A methionine at the very end of the target chain sits beside a strip of acidic side chains. This is the site a nanobody addresses on our target, a DUF7668 domain-containing protein from Hymenobacter. Every structure and binding effect here is a computer prediction, with nothing measured.

Target: MAAGLFLGYLAIMNQHLSALMTQVVIDLVNGNYQKLVDESQEERQKPEWLEEAVRQYPGKLTQPPAEAFDGMDVYEIDGTHQVLAEFDLWVNNEPSDLTVKVLVYQPYENMRYTVWDLLVM

Starting nanobody: QVQLQESGGGLVQPGGSLRLSCAASGFLSDLRSMRWYRQAPGEEREFVAFIKNKGGRTNYADSVKGRFTISRDNGKNTLYLQMNSLKPEDTAVYFCVAIDVDSDRSWGQGTQVTVSS

The two are predicted to dock like this:
């Protein structure tokens, strides 16, 4: 019984993380920086810092295709109930090296997060 | 700390080829990408190409697309730049750069590429 149930849990968790990152990216593309900071659980970023990081990057931030989120990087943080998700934003309809880092808190279905960093990496 | 050592630069005729290498050592576990920049005399440093650590996704400046190929070895300790169909405007010092999880950059010392008849 456990193997089938375990796989179902992993698929649900990955769906939550992908959905969360999709919404963060939608808000970045639409310039909703205050919303992102207001939804963040920790005081890490400010709206003007997010705006400046996007403005300074050459090109126009664009919405990625849905399948791009399948390839985001997720790192478990030892000794915590948190993961760090890293996603390379798309610029001029191509993947870039401007990366958003989002700290995500368990349980993942609650969609609690903090925009941690937005930087070239 | 990460240390980078470039090699493979030199003098080549237009239309020729060179392969640059960049050996990386030190604390490599946190690297996220590696890349090449170049700087011609009197000009600003220019992006050439990057390769992401995970998945090996690459990207190129328009001026080198189709002529240059960035790659890494299986151990991911060595970065390469294969440069084909070289032009005089490719003359520059080429720098290897490693970027870590905190966006901290480690730079090599550079290797000179000169394309001249």
């Amino acid at each position: 019984m456990a193997a089938g149930l375990f796989l179902g849990y992993l698929a649900i968790m990955n769906q939550h993380l992908s959905a969360l990152m999709t919404q963060v990216v939608i808000d970045l593309v639409n310039g909703n920086y205050q919303k992102l900071v207001d939804e963040s659980q920790e005081e890490r970023q400010k709206p003007e810092w997010l705006e400046e990081a996007v403005r300074q990057y050459p090109g126009k931030l664009t919405q990625p295709p849905a399948e791009a989120f399948d390839g985001m990087d997720v790192y478990e943080i030892d000794g915590t109930h948190q993961v760090l998700a890293e996603f390379d934003l798309w610029v001029n309809n191509e993947p870039s090296d401007l990366t958003v880092k989002v700290l995500v808190y368990q349980p993942y279905e609650n969609m609690r997060y903090t925009v941690w960093d937005l930087l070239v990496m | 700390q990460v240390q980078l050592q470039e090699s493979g630069g030199g003098l080549v005729q237009p239309g020729g080829s060179l392969r640059l290498s960049c050996a990386a050592s030190g604390f490599l576990s946190d690297l996220r990408s590696m890349r090449w920049y170049r700087q011609a005399p009197g000009e600003e440093r220019e992006f050439v190409a990057f390769i992401k650590n995970k998945g090996g996704r690459t990207n190129y400046a328009d001026s080198v697309k189709g002529r240059f190929t960035i790659s890494r070895d299986n151990g991911k300790n060595t970065l390469y730049l294969q440069m084909n169909s070289l032009k005089p405007e490719d003359t520059a010092v080429y720098f290897c750069v490693a970027i870590d999880v905190d966006s901290d950059r480690s730079w090599g010392q550079g290797t000179q590429v000169t394309v001249s008849s």

Numbering is sequential along each chain, with no antibody scheme. In the starting model, binder R32 and I99 rest against that methionine, target M121. Binder R32, R35 and K54 form salt bridges with target E86, D97 and D73 respectively, while binder K52 and R57 share target D88. Each mutant is compared with the working design, the best so far, and all swaps are in the binder.

## Mutant 1

Q: Would the R32Y, S33L, N59M mutant be expected to bind less well than the starting design?

A: Yes, weaker binding is predicted, and no reliable pose emerges. In CDR1, R32 lies against target Y75 and M121 and pairs with E86. Tyrosine cannot supply that charge, though the other swaps may share the blame.

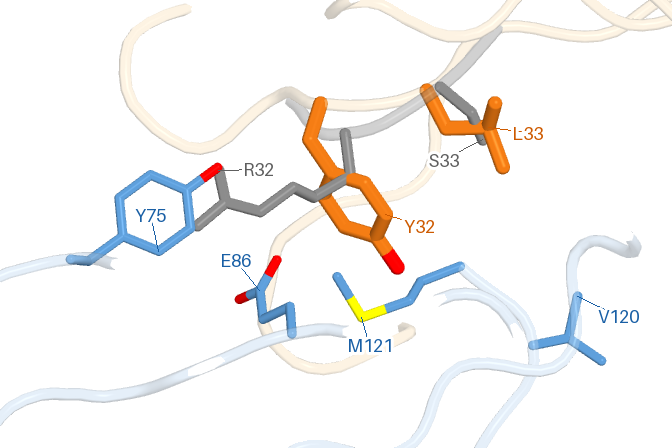
R32Y and S33L overlaid on the earlier pose near target Y75, E86 and M121, with old side chains gray, new ones orange and the target blue. Only one of the repeated predictions is pictured each time, with dashes for its possible hydrogen bonds; the text follows the consensus of the predictions, so the two can differ.

## Mutant 2

Q: How would you characterise the impact of R35G on the bound state?

A: It is predicted to be destabilised, with no dependable pose. Glycine removes the CDR1 salt bridge to target D97, which suggests that this charge pair matters.

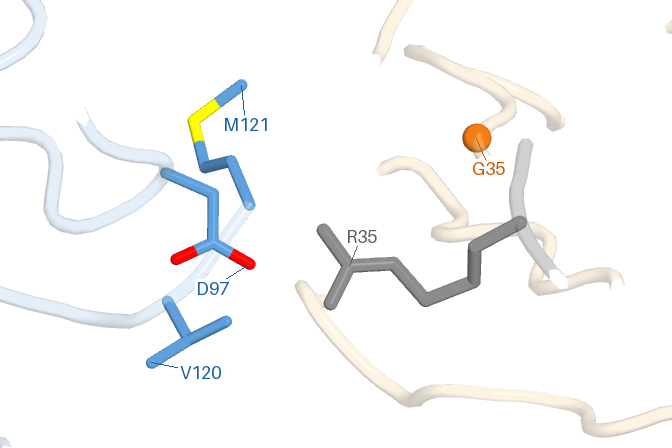
R35G near target D97 and M121.

## Mutant 3

Q: Is the interaction likely to be reinforced by G55R?

A: Yes, the prediction is for reinforcement. G55 in CDR2 makes no lasting contact. Arginine reaches target G71, hydrogen-bonds to its backbone and pairs with D73, plausibly suiting this acidic edge. The swap joins the working design.

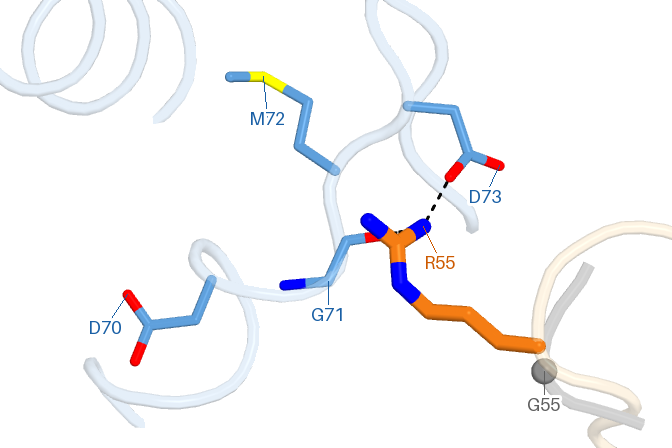
G55R near target G71 and D73.

## Mutant 4

Q: Is K54S with S103G expected to weaken binding?

A: No, better binding is expected, and both swaps stay. With R55 present, K54 only rests against target D73, whereas serine hydrogen-bonds to it. In CDR3, glycine gives up the serine's packing on target L119 and its bond to the V120 backbone. Neither swap can be credited alone.

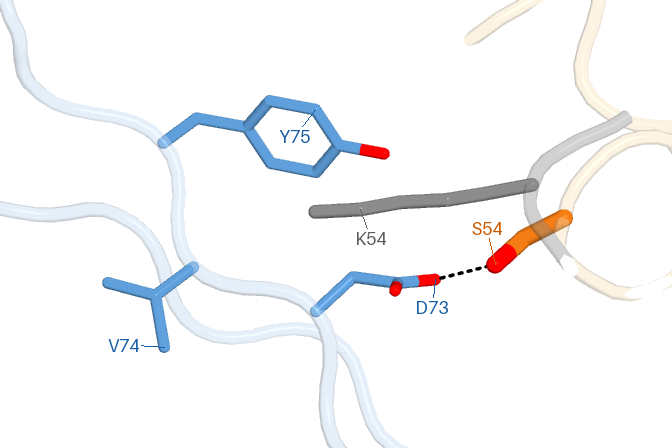
K54S near target D73 and Y75.

## Mutant 5

Q: What does R35K do to the bound state?

A: The model has it destabilised. Lysine keeps the salt bridge to target D97, but binder K52 loses its hydrogen bond to the target M121 backbone. Other contacts form, so the cause is unclear.

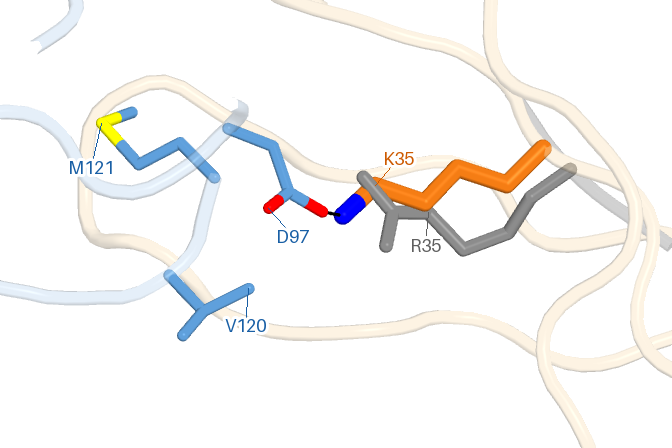
R35K near target D97 and M121.

## Mutant 6

Q: Are R35K, N59H and I99V together likely to strengthen the interaction?

A: No, it is predicted to be undermined. K35 bonds to target D97 and the M121 backbone, H59 in CDR2 engages target E94 and P95, and V99 in CDR3 still meets M121. Despite these contacts, binder K52 again loses its bond to M121.

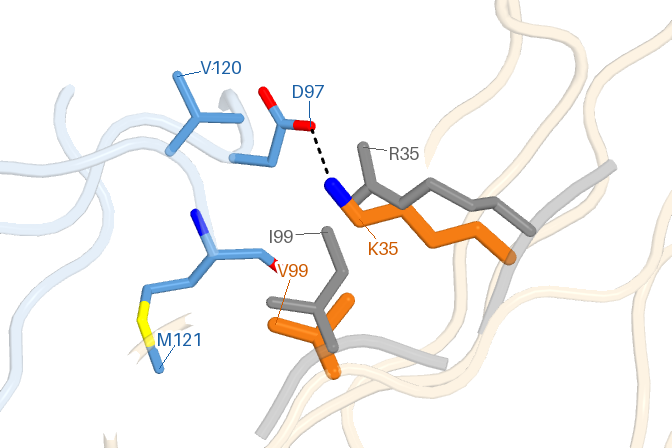
R35K and I99V near target D97 and M121.

## Mutant 7

Q: Would poorer binding be expected from K52R, I99V and G103D?

A: Yes, far weaker binding is predicted, without a credible pose. The swaps alter the CDR2 lysine that pairs with target D88, trim a side chain on M121 and put an acid near target L119. This mutant cannot separate their effects.

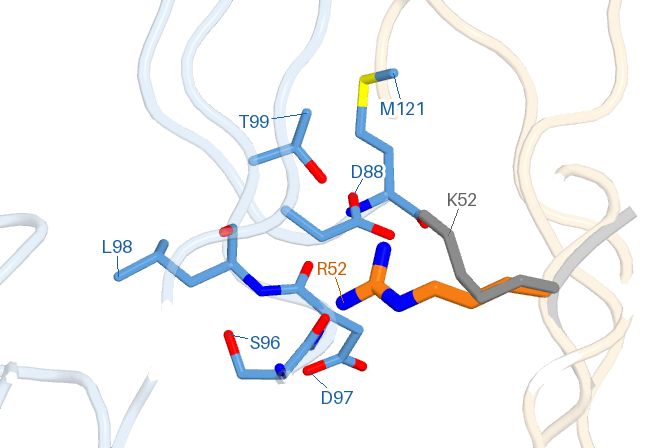
K52R overlaid on the earlier pose near target D88, T99 and M121.

## Mutant 8

Q: How does G103D alone affect the bound state?

A: It is greatly destabilised in the prediction, again with no trustworthy pose. Glycine only grazes target L119 and V120, and aspartate may be repelled by nearby target D117. This swap could account for the previous result.

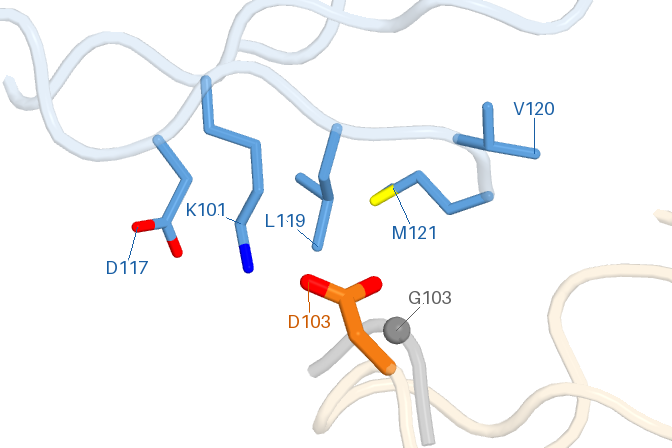
G103D overlaid on the earlier pose near target K101, D117 and L119.

## Mutant 9

Q: Are S33A, K52R and I99V likely to reinforce the interaction?

A: Yes, reinforcement is predicted, and all are kept. Where K52 paired with target D88, arginine spans E86 and D88, hydrogen-bonds to target T99 and lies against M121. Its broad charged tip plausibly suits adjacent acids, though it is not tested alone. Binder A33 and V99 touch M121 much as their predecessors do.

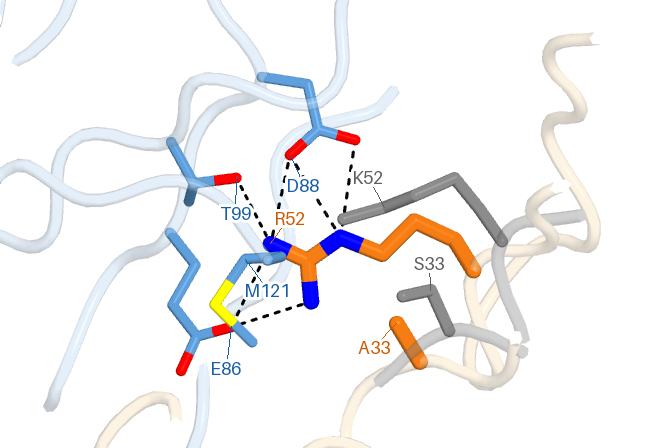
K52R and S33A near target E86, D88, T99 and M121.

## Mutant 10

Q: Should the A33P, F50M, S54Y mutant be expected to bind less well?

A: Yes, weaker binding is expected. Methionine in CDR2 loses the packing of F50 on target D97 and M121, and binder R35 loses its bridge to D97. Y54 trades a hydrogen bond to target D73 for packing. Proline's closer contact with M121 apparently does not compensate.

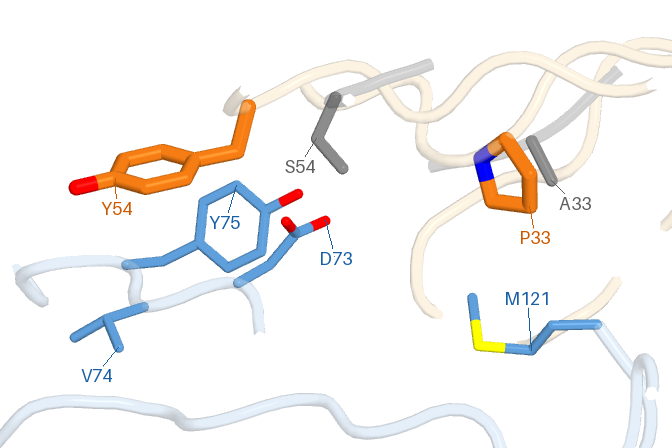
S54Y and A33P near target D73, V74 and M121.

## Mutant 11

Q: How would you describe the effect of R35N, F50Y and R55L on the complex?

A: It is predicted to be severely destabilised, and no convincing pose remains. The charges facing target D97 and D73 vanish together, probably outweighing the hydroxyl added at binder position 50.

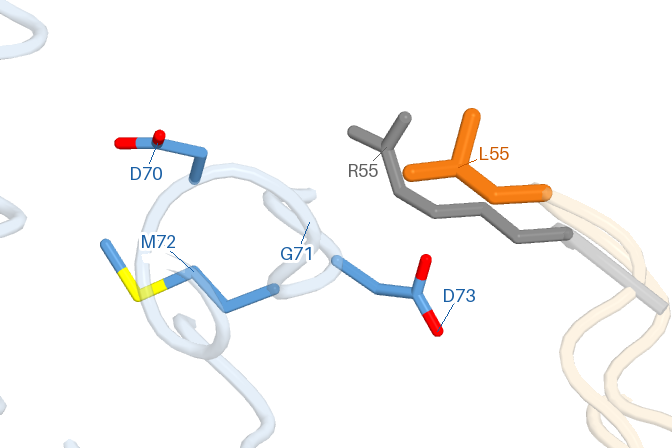
R55L near target G71 and D73.

## Mutant 12

Q: Is the interaction likely to gain from R55Y, V99I and D100Y?

A: No, the model suggests it suffers. Y55 keeps a hydrogen bond to target G71 and lies along M72 and D73, but cannot form the salt bridge. Binder I99 still packs on M121, which Y100 only brushes. The missing charge is a plausible cause.

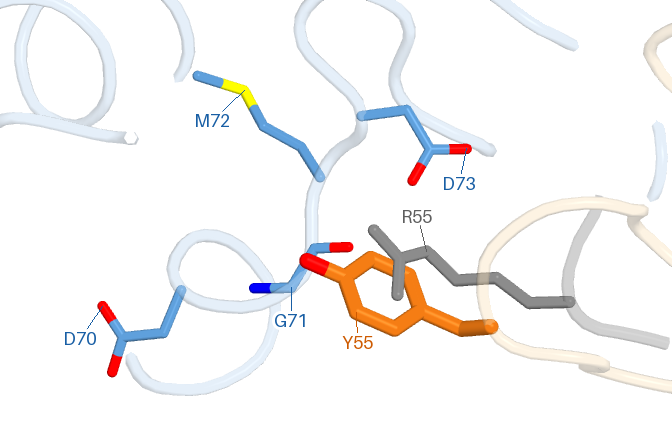
R55Y near target G71, M72 and D73.

## Mutant 13

Q: Would weaker binding be predicted with S54R, V101F and G103D?

A: Yes, a decline is expected. R54 rests on target D73 and Y75 without forming a salt bridge. Binder F101 loses the backbone hydrogen bond to target K101. D103 pairs with that lysine but sits close to the like-charged target D117.

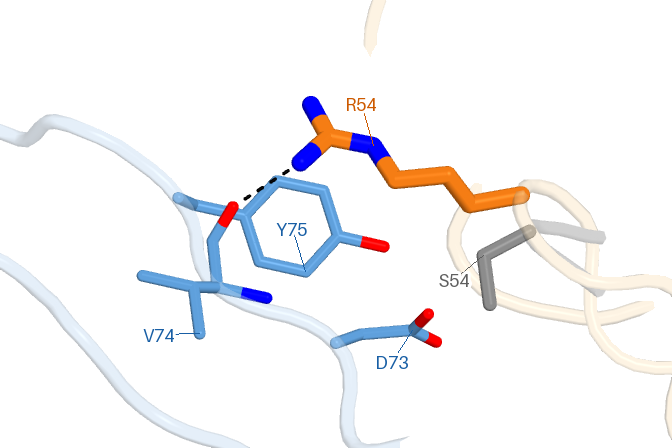
S54R near target D73, V74 and Y75.

## Mutant 14

Q: What impact do R32K, R57Y and R105Q have on the bound state?

A: Strong destabilisation is predicted, leaving no reliable pose. The arginines being replaced hold target E86, D88 and the backbone of V120 and M121 respectively. Their individual importance remains unresolved.

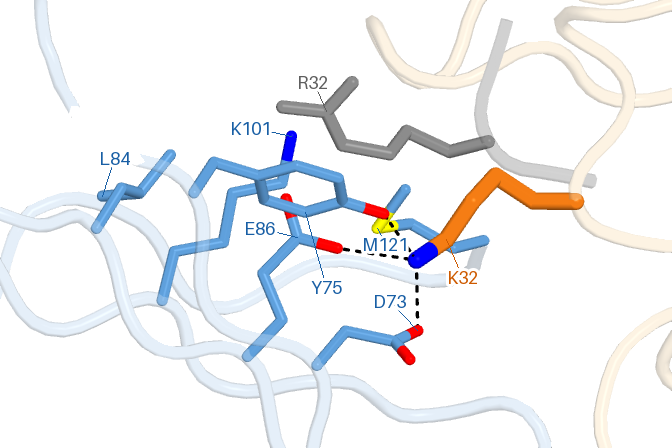
R32K near target Y75, E86 and M121.

## Mutant 15

Q: Are R55N, V99I and V101F likely to reinforce the modelled interaction?

A: No, it is predicted to be badly undermined. Short, neutral N55 hardly reaches target G71, losing the backbone bonds and the D73 bridge. Binder I99 and F101 keep their predecessors' contacts, so suspicion falls mainly on position 55.

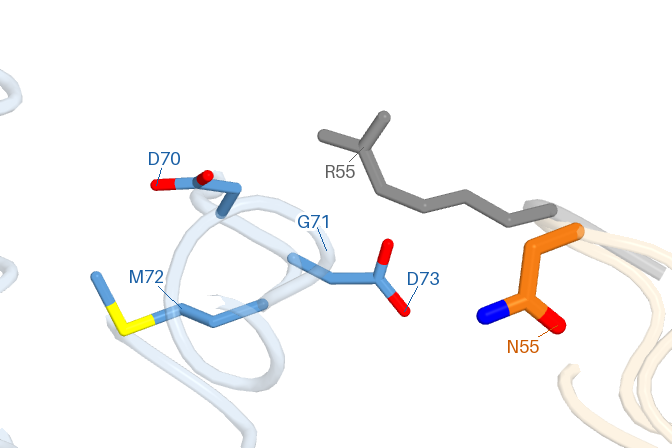
R55N near target G71, M72 and D73.

## Mutant 16

Q: Is the M34L, R35K, N59H mutant predicted to bind less well than the working design?

A: No, better binding is expected, and all three swaps are carried forward. K35 keeps the bonds to target D97 and M121 and adds packing on M121. H59 keeps the bond to the target P95 backbone and also lies against S96 and D97. Binder position 34 makes no stable contact either way. K35 and H59 fared worse in mutant 6, so context, perhaps R52 or L34, seems to matter.

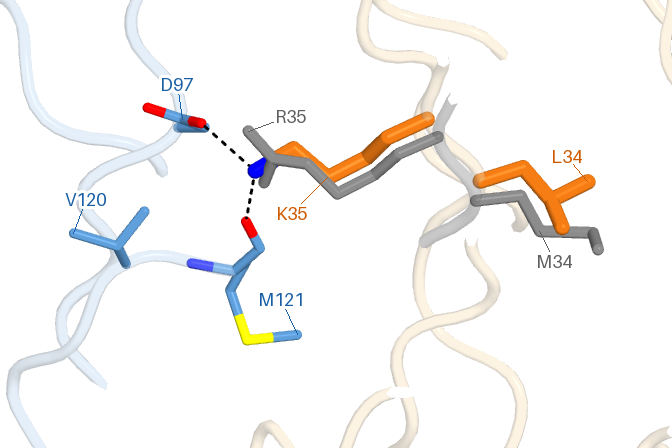
R35K and M34L near target D97 and M121.

## Mutant 17

Q: How would you characterise the impact of V99A on the complex?

A: It is sharply destabilised in the model. Alanine still touches target M121, but binder R57, H59 and R105 lose contacts with target P95, D97 and V120. The smaller side chain may support the surrounding interface less well.

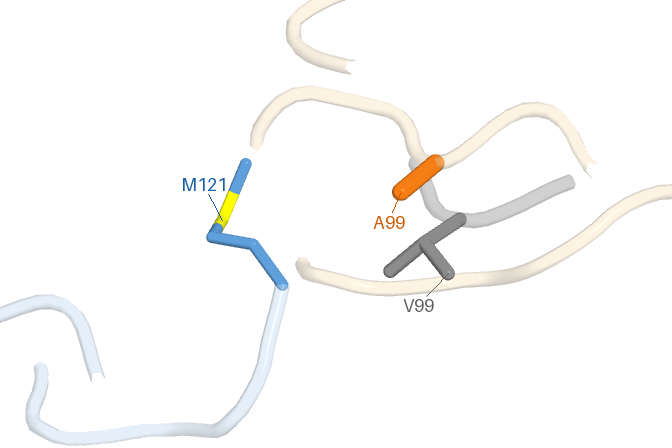
V99A beside target M121.

## Mutant 18

Q: Is H59N likely to strengthen the interaction?

A: No, weakening is predicted. Asparagine still meets target S96 but loses the P95 backbone bond and the packing on D97. In this setting, the histidine ring appears to fit the loop better.

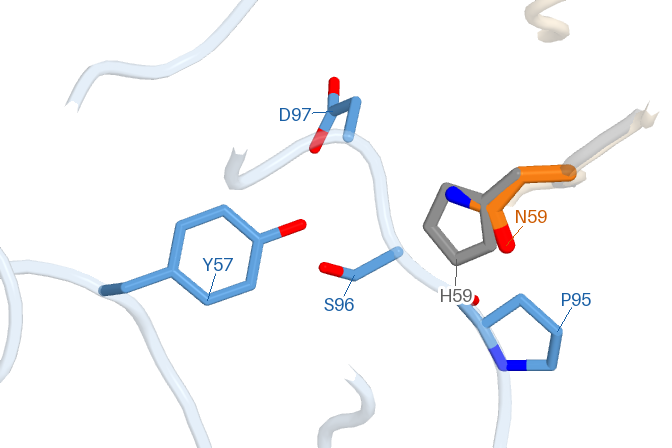
H59N near target P95, S96 and D97.

## The final design

The best design overall is mutant 16, predicted to bind far better than the start, with a confidently modelled interface. It carries S33A, M34L, R35K, K52R, K54S, G55R, N59H, I99V and S103G.

Final nanobody: QVQLQESGGGLVQPGGSLRLSCAASGFLSDLRALKWYRQAPGEEREFVAFIRNSRGRTHYADSVKGRFTISRDNGKNTLYLQMNSLKPEDTAVYFCVAVDVDGDRSWGQGTQVTVSS

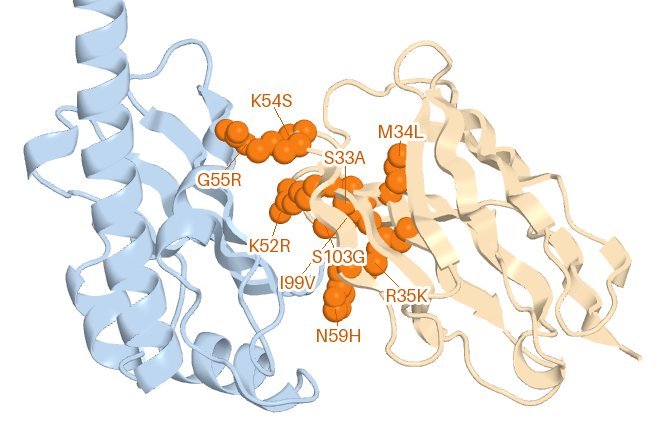
The final complex, with the target pale blue, the binder pale orange and the side chains that differ from the start as orange spheres.

## What this target wants

The predictions favor long, positive side chains facing the target's acids: binder R55 at D73, R52 across D73, E86 and D88, R32 at E86, R57 at D88, and a basic residue at position 35 for D97. Whether lysine or arginine suits position 35 depends on context. The evidence is most direct for positions 35 and 55, which are changed singly.

Around target M121, the models favor hydrophobic packing from binder F50 and V99, with K35 and R105 bonding to the target backbone. They prefer histidine at binder position 59 against the target's P95 to D97 loop, and small residues at binder positions 54 and 103, although those two arrive together.

They disfavor neutral replacements at binder positions 35 and 55, alanine at 99 and aspartate at 103. Extra positive charge is not enough by itself: the mutant with arginine at 54 forms no salt bridge there and is predicted to bind less well.